# Designing a minibinder against aldoketomutase

Target, aldoketomutase (possibly one domain of the protein): MKFLHSMIRVTDVEKSLHFYTELLGLKLLRKKDYPQGRFTLYYLATEEGEPEIEFTHNWDTQEYTQGNNFGHFAFQVDNIYQLCERLEEAGITILRPPRDGHMAFIKDPNGISIELLQAGDALPPSDKWRNRESVGSW

Starting binder, 94 residues: GEPPRDQSIEGVLLRVKRYSIAMKYAQEAKRLGEGVSPAKVVELLQAAGPDIPISAREALRIQRHVREAAGLPTSKEQDAKDARAIAEYLRRNQ

Predicted structure:
């Protein structure tokens, strides 16, 4: 058994692709159009051959609800402070800040929760982050 | 709903680049406490892909995102003003 991908539904493809590629650094690997079914699939990963996120864009659907069941994706990151700084500068709310130099939570444009985990040991304390309060839920 | 505007991966990536540049402009305008210009948005979008003209429809869609990201009001009246400014810019700068 091999885990291939997880799928999410997206309404604004460009906004979602900007978030995952330009802000998070994933690569858009391929896209497949299904005109008879009126949907498009996009496949993203941190690298070719890694597990993928599949976007489903239903052409005729303008919104989705999140429910109360689904959890989150998690990404290991090289420097959680640098990434959170860059995300904040880009207008992304840091819902759970990396106070411990180890873990943060954000949401994607579709409301999907994303956990960011520092590779290796937690980073040394940062004045910017160590007392930063959480906002909202994730 | 509408079919995707471009079916090639290169076309998708250009649209993402244009969106990203527009969002950088919106965040800078927000930081400075300034308004945003539809003409400046069109200029940025065209510069990001000089060989692929930006349409008035796409520019207006991105202008709405720019206003929202900059924390500025949106309305049908503002959309109409922005649409006229975009059309004027495109006519003068073919």
């Amino acid at each position: 058994m091999k885990f291939l991908h997880s799928m999410i539904r997206v309404t604004d493809v460009e906004k979602s692709l900007h978030f995952y590629t330009e802000l998070l650094g994933l690569k858009l690997l391929r896209k497949k159009d299904y005109p008879q079914g009126r949907f498009t699939l996009y496949y993203l990963a941190t690298e070719e051959g890694e597990p993928e996120i599949e976007f489903t864009h239903n052409w005729d659907t303008q919104e989705y609800t999140q429910g109360n069941n689904f959890g989150h994706f998690a990404f290991q990151v090289d420097n959680i402070y640098q990434l959170c700084e860059r995300l904040e500068e880009a207008g992304i709310t840091i819902l759970r800040p990396p106070r411990d130099g180890h873990m943060a939570f954000i949401k994607d444009p579709n409301g999907i929760s994303i956990e960011l985990l520092q590779a290796g040991d937690a980073l040394p304390p940062s004045d910017k982050w160590r007392n930063r309060e959480s906002v909202g839920s994730w | 709903g509408e079919p995707p505007r471009d079916q090639s991966i290169e076309g998708v990536l250009l649209r993402v680049k244009r969106y990203s540049i527009a969002m950088k402009y919106a965040q800078e305008a927000k930081r400075l406490g300034e308004g945003v210009s539809p003409a400046k948005v069109v200029e940025l979008l065209q510069a990001a892909g000089p060989d692929i003209p930006i349409s008035a429809r796409e520019a207006l869609r991105i202008q709405r995102h720019v206003r929202e990201a900059a924390g500025l009001p949106t309305s049908k009246e503002q959309d109409a003003k922005d649409a006229r400014a975009i059309a004027e810019y495109l006519r003068r700068n073919q």

## The site

On the target, helices supply Glu14, Lys15, Leu17, His18, Glu22 and Ala90, with Asp12 and Gly91 in adjoining loops. Strands supply Leu28 through Lys31, Thr40, Tyr42 and His57, and Trp59 sits in another loop. The binder meets this surface with its N-terminal loop, helix 1 and part of helix 3.

All structures and binding outcomes here are computational predictions, not measurements. Each candidate is made from the best design so far, called the template, and compared with it. Mutations are always in the binder.

## Along helix 1

The first candidate, Gln27→Met in helix 1, is predicted to bind better. Glutamine lies against the target's Ala90, while methionine reaches Gly91 as well. A flexible, nonpolar side chain may suit these small residues, which offer no side-chain partner for an amide. Met27 enters the template.

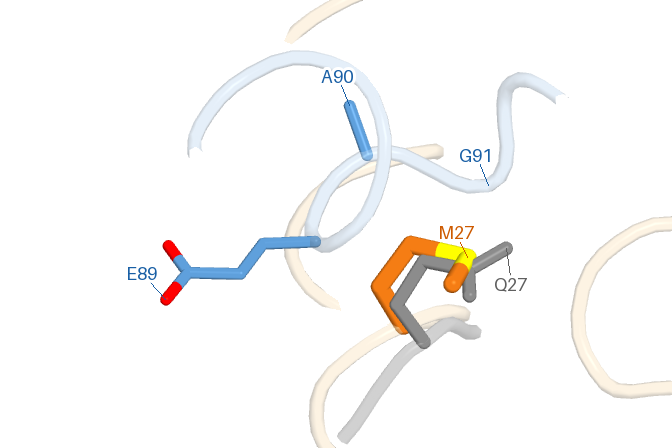
Gln27→Met near target Glu89, Ala90 and Gly91, with the old side chain gray, the new one orange and target residues blue. Only one of the repeated predictions is pictured each time, with dashes for its possible hydrogen bonds; the description keeps to bonds found in a majority of the models.

With Met27→Tyr, the binder is predicted to bind worse. Tyrosine keeps the contacts with target Ala90 and Gly91 and adds a hydrogen bond to the Ala90 backbone, so the contacts alone do not explain the decline. The rigid ring may fit less comfortably. Met27 stays.

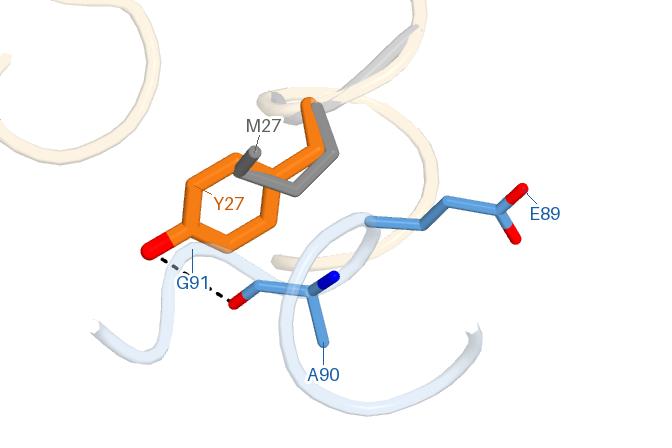
Met27→Tyr beside target Glu89, Ala90 and Gly91.

Ile9→Phe, at the beginning of helix 1, is predicted to bind better. Isoleucine touches the target's Leu28, whereas phenylalanine spreads across Leu28, Leu29 and Arg30. Its flat ring probably covers more of this strand's nonpolar surface. Phe9 is carried forward.

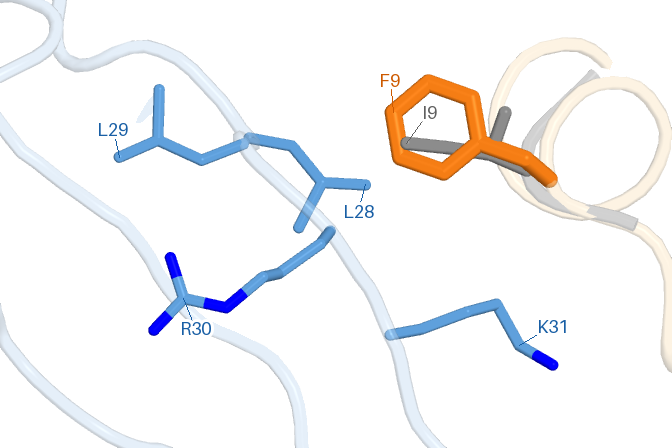
Ile9→Phe with target Leu28, Leu29, Arg30 and Lys31.

One turn along, Val12→Trp is predicted to bind far worse. Valine rests on target Lys31 and Tyr42, and tryptophan extends to Val13 and Leu17 too. Binder Ser20 gains packing against target His18, but Arg15 loses its packing against target Glu14, and Arg61 and His65 lose their bonds to target Asp12. The large ring seems to displace its neighbours, and the template keeps valine.

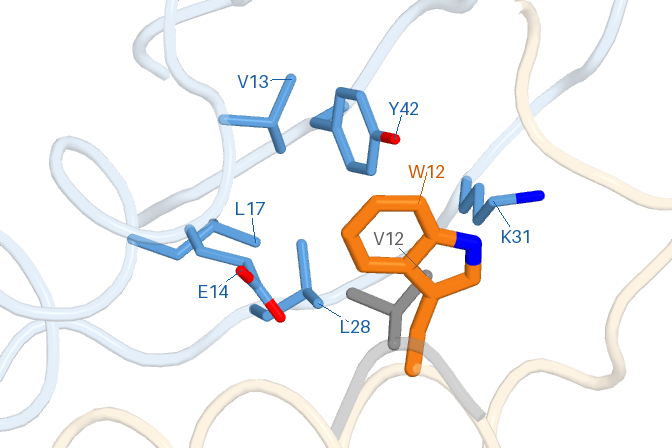
Val12→Trp among target Val13, Glu14, Leu17, Leu28, Lys31 and Tyr42.

Shortening another helix 1 side chain, Met23→Thr, gives a candidate predicted to bind worse. Methionine lies against the target's His18, which threonine only grazes, and the bonds from binder Arg61 and His65 to target Asp12 also disappear. Reach probably matters here, so Met23 remains.

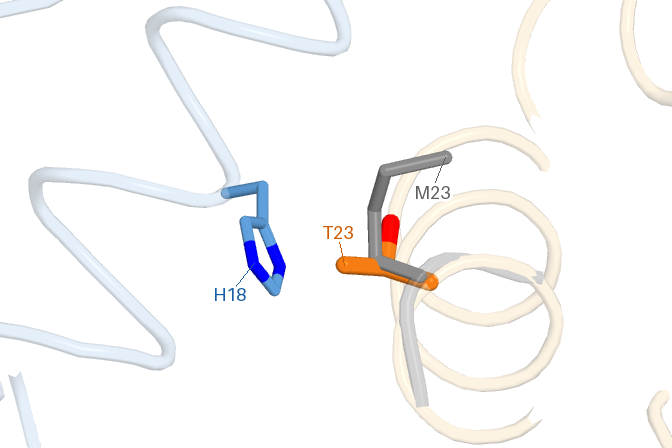
Met23→Thr next to target His18.

The reversal Met27→Gln is predicted to bind about as well as the template. Glutamine again touches target Ala90 without reaching Gly91. Methionine's earlier advantage does not recur now that Phe9 is present, so that preference is uncertain. The template retains Met27.

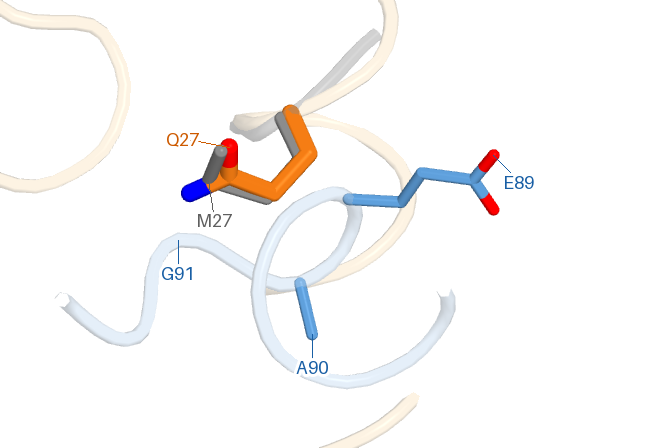
Met27→Gln beside target Glu89, Ala90 and Gly91.

## The acidic patch and its surroundings

In helix 3, His65→Gln leaves predicted binding essentially unchanged. Either side chain can donate a hydrogen bond, and both make one to the target's Asp12. Binder Arg61 loses its salt bridge to that aspartate at no evident cost. His65 stays.

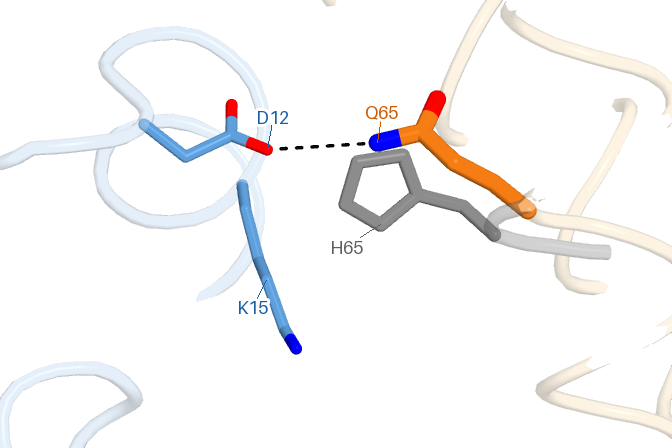
His65→Gln with target Asp12 and Lys15.

The helix 1 pair Leu13→Phe and Arg15→Gln is predicted to bind far worse. Phenylalanine makes fuller contact with target Leu28 than leucine does. Glutamine still lies against target Glu14 but, being neutral, cannot keep arginine's salt bridge. The lost charge is a plausible cause, although crowding by the ring cannot be excluded. Neither mutation is kept.

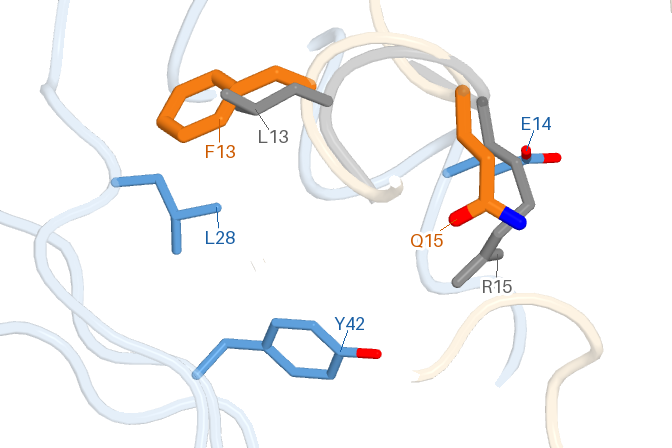
Arg15→Gln and Leu13→Phe with target Glu14, Leu28 and Tyr42.

Combining Pro4→Met in the N-terminal loop with Phe9→Ile yields a candidate predicted to bind worse. Proline sits against the target's Trp59, while methionine turns to Val13 and Glu14. Isoleucine holds target Leu28 and Arg30 but gives up Leu29. Binder Leu13 and Val16 gain some packing, while Gly1 loses its backbone hydrogen bond to target Arg38, and Arg61 its bridge to target Asp12. Either mutation could contribute, and both are dropped.

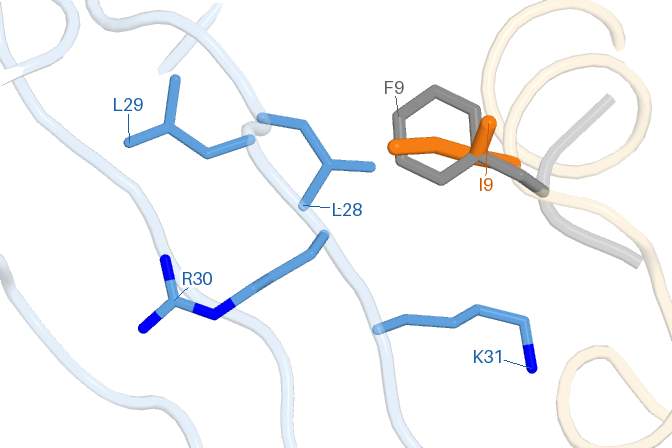
Phe9→Ile against target Leu28, Leu29, Arg30 and Lys31.

For Arg61→Ala in helix 3, the prediction is no real change in binding. Arginine forms salt bridges with target Asp12 and Glu14, and alanine makes no lasting contact. Salt bridges open to water often contribute little, which may be the case here. The template keeps Arg61.

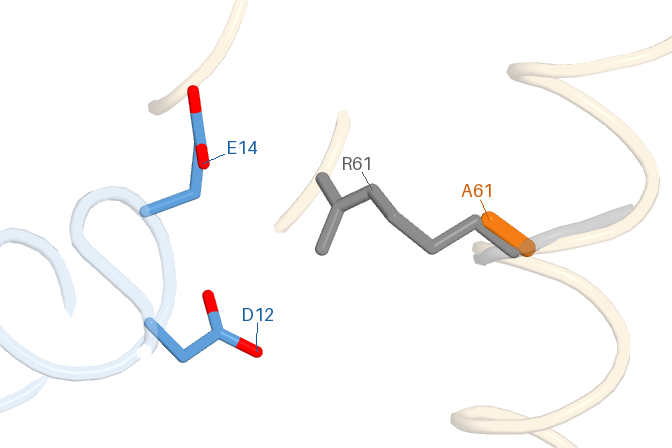
Arg61→Ala opposite target Asp12 and Glu14.

Together, Arg5→Asn in the loop and Val16→Ile in helix 1 are predicted to bind worse. Asparagine loses arginine's salt bridge to target Glu14 and finds no other partner. Isoleucine touches target Leu17 just as valine does, but needs more room. The effects of charge and size cannot be separated, and the template stands.

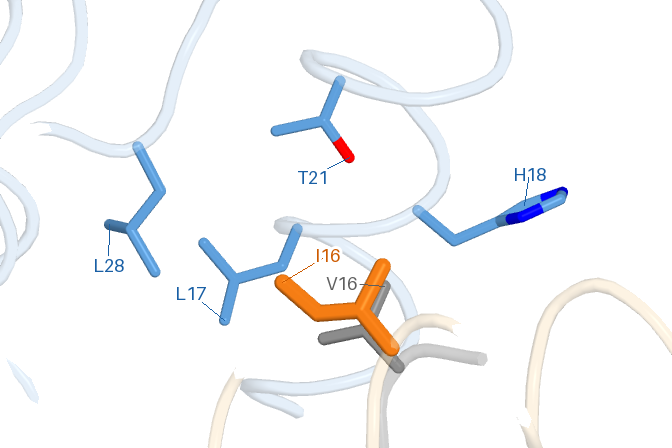
Val16→Ile near target Leu17, His18, Thr21 and Leu28.

## The N-terminal loop and the middle of helix 1

The candidate carrying Gln7→Gly in the loop and Tyr19→Phe in helix 1 is predicted to bind better. Glycine gives up glutamine's contact with target Asp33 but preserves the backbone hydrogen bond to Lys31. Phenylalanine covers target Glu14, Lys15 and His18, as tyrosine does.

The loop's other contacts shift. Binder Asp6 now nestles against target Thr40 and hydrogen-bonds to Thr40 and Tyr42, while Gly1 and Pro3 let go of target Arg38 and Trp59, respectively. Glycine's flexibility may allow this arrangement, but neither mutation is tested alone. Both enter the template.

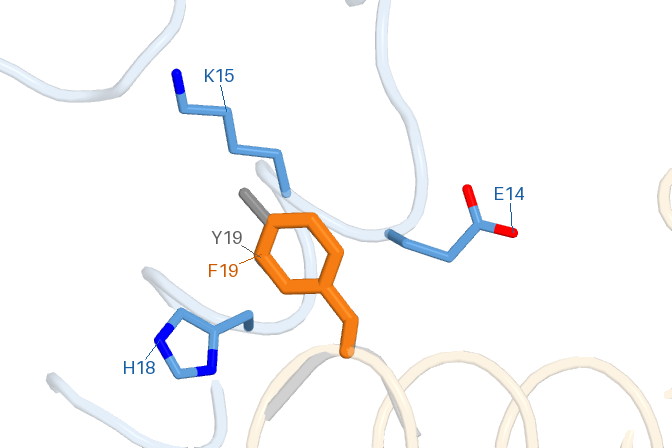
Tyr19→Phe over target Glu14, Lys15 and His18.

Val16→Tyr is predicted to bind far worse. Valine touches only the target's Leu17, and tyrosine also reaches Glu14 and Thr21. In the binder's loop, Glu2, Pro4 and Arg5 find new partners, while Asp6 loses its packing against target Thr40. As with tryptophan at binder position 12, the added contacts may come from forcing a ring into too little space. Val16 stays.

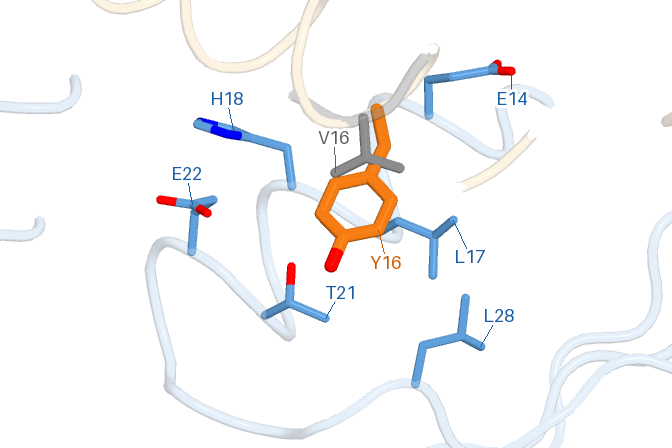
Val16→Tyr among target Glu14, Leu17, His18, Thr21, Glu22 and Leu28.

On its own, Phe9→Ile is predicted to bind worse. Contact with target Leu29 again disappears, and binder Asp6 loses its packing against target Thr40 and its hydrogen bonds to Tyr42 and His57. This single mutation supports the value of the ring, which may also steady the preceding loop. Phe9 is retained.

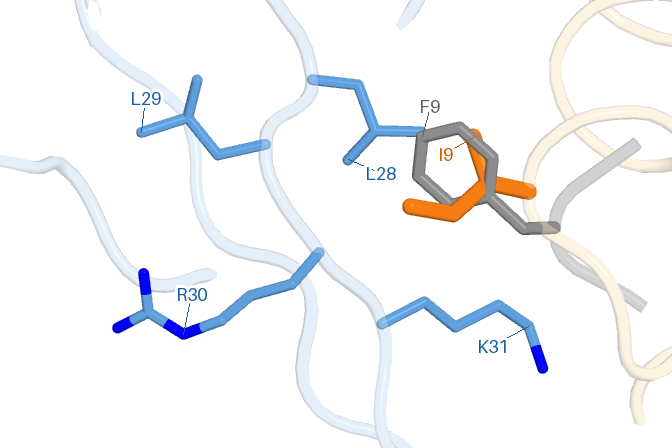
Phe9→Ile beside target Leu28, Leu29, Arg30 and Lys31.

When Phe19→Trp is paired with Arg61→Val, the binder is predicted to bind worse. Tryptophan meets the same target residues as phenylalanine, Glu14, Lys15 and His18, while valine loses the salt bridges to Asp12 and Glu14. Since alanine is tolerated at position 61, suspicion falls on the larger ring, though valine's branched side chain could also disturb helix 3. Neither is adopted.

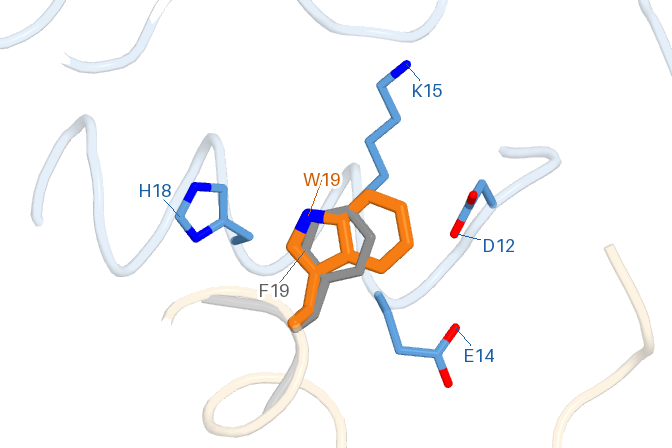
Phe19→Trp with target Asp12, Glu14, Lys15 and His18.

## Around the target's strands and Trp59

Just before helix 1, Ser8→Lys is predicted to bind far worse. Both side chains merely brush the target's Lys31, but the loop rearranges. Binder Pro4 meets target Tyr34, Arg5 and Gly7 pair their backbones with that of the target's strand, and Asp6 loses its hold on target Thr40 and Tyr42. Serine often caps the start of a helix, so losing such a cap, or bringing a positive charge near Lys31, could explain the shift. Ser8 remains.

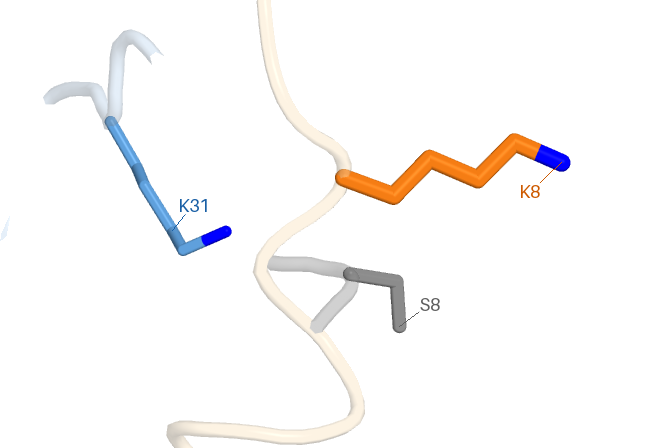
Ser8→Lys near target Lys31.

Arg5→Tyr with Gln46→Asn is predicted to bind about the same. In this template, Arg5 has no persistent partner, and tyrosine lays its ring against target Trp59. Position 46, in helix 2, makes no stable contact with either side chain. The new aromatic contact brings no evident benefit, and the template is unchanged.

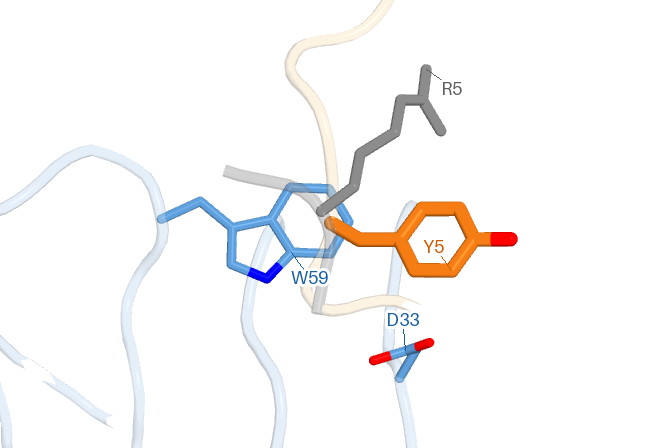
Arg5→Tyr with target Asp33 and Trp59.

Predicted binding also holds level when Arg5→Tyr accompanies Ile52→Thr. Here tyrosine only skims target Trp59, and loop position 52 has no lasting target contact before or after. The tyrosine's contact therefore looks loose, and neither mutation is carried forward.

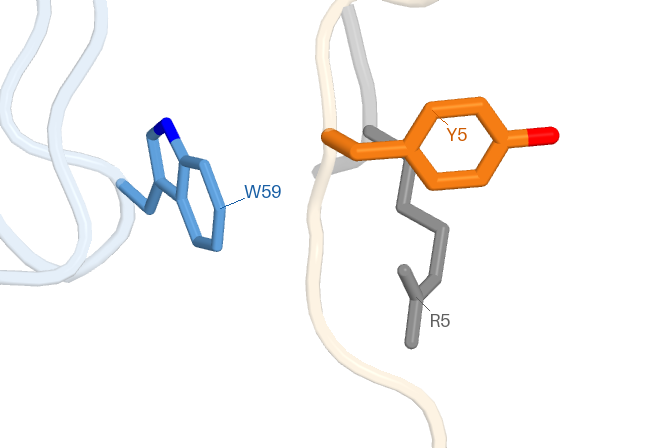
Arg5→Tyr near target Trp59.

Val12→Glu in helix 1 is predicted to bind far worse. Glutamate keeps valine's contacts with target Lys31 and Tyr42, adds a salt bridge and a hydrogen bond to them, respectively, and reaches Leu17. However, it sits near the like charge of target Glu14. Binder Arg15 now lies close to target Lys31, another like charge, and Asp6 loses target Thr40 and Tyr42. Repulsion and the cost of shedding water probably outweigh the new bonds. With tryptophan also disfavored, this position appears to suit a compact, nonpolar residue, and Val12 stays.

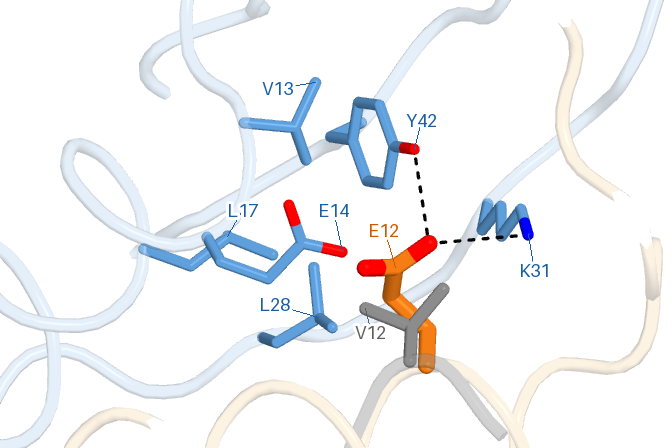
Val12→Glu among target Val13, Glu14, Leu17, Leu28, Lys31 and Tyr42.

## The binder and its target

The best design carries Gln7→Gly, Ile9→Phe, Tyr19→Phe and Gln27→Met. It is predicted to bind far better than the starting binder, and its interface is modelled with confidence.

Final binder: GEPPRDGSFEGVLLRVKRFSIAMKYAMEAKRLGEGVSPAKVVELLQAAGPDIPISAREALRIQRHVREAAGLPTSKEQDAKDARAIAEYLRRNQ

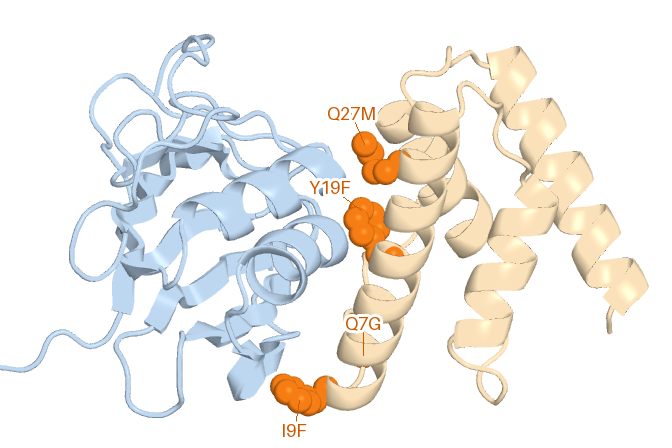
The final complex, with the target pale blue, the binder pale orange and side chains that differ from the start as orange spheres.

The predictions favor a helix 1 with side chains closely matched to the available space: an aromatic Phe9 across target Leu28, Leu29 and Arg30, a compact Val12 against target Lys31 and Tyr42, and a small Val16 against target Leu17. They also favor a long Met23 reaching target His18. Binder Phe19 over the target's helix and the positive Arg15 beside target Glu14 look suitable, although both are judged only through paired mutations. At binder position 27, methionine and glutamine both serve, while tyrosine is disfavored.

In the N-terminal loop, the favored arrangement has Gly7 and Ser8, with Asp6 hydrogen-bonded to target Thr40, Tyr42 and His57. Helix 3 appears more forgiving, tolerating alanine at position 61 and glutamine at 65. The predictions argue against bulky rings at binder positions 12 and 16, a negative charge at 12 and lysine at 8. On this target, they favor preserving the fit of helix 1 and the loop over adding contacts that disturb it.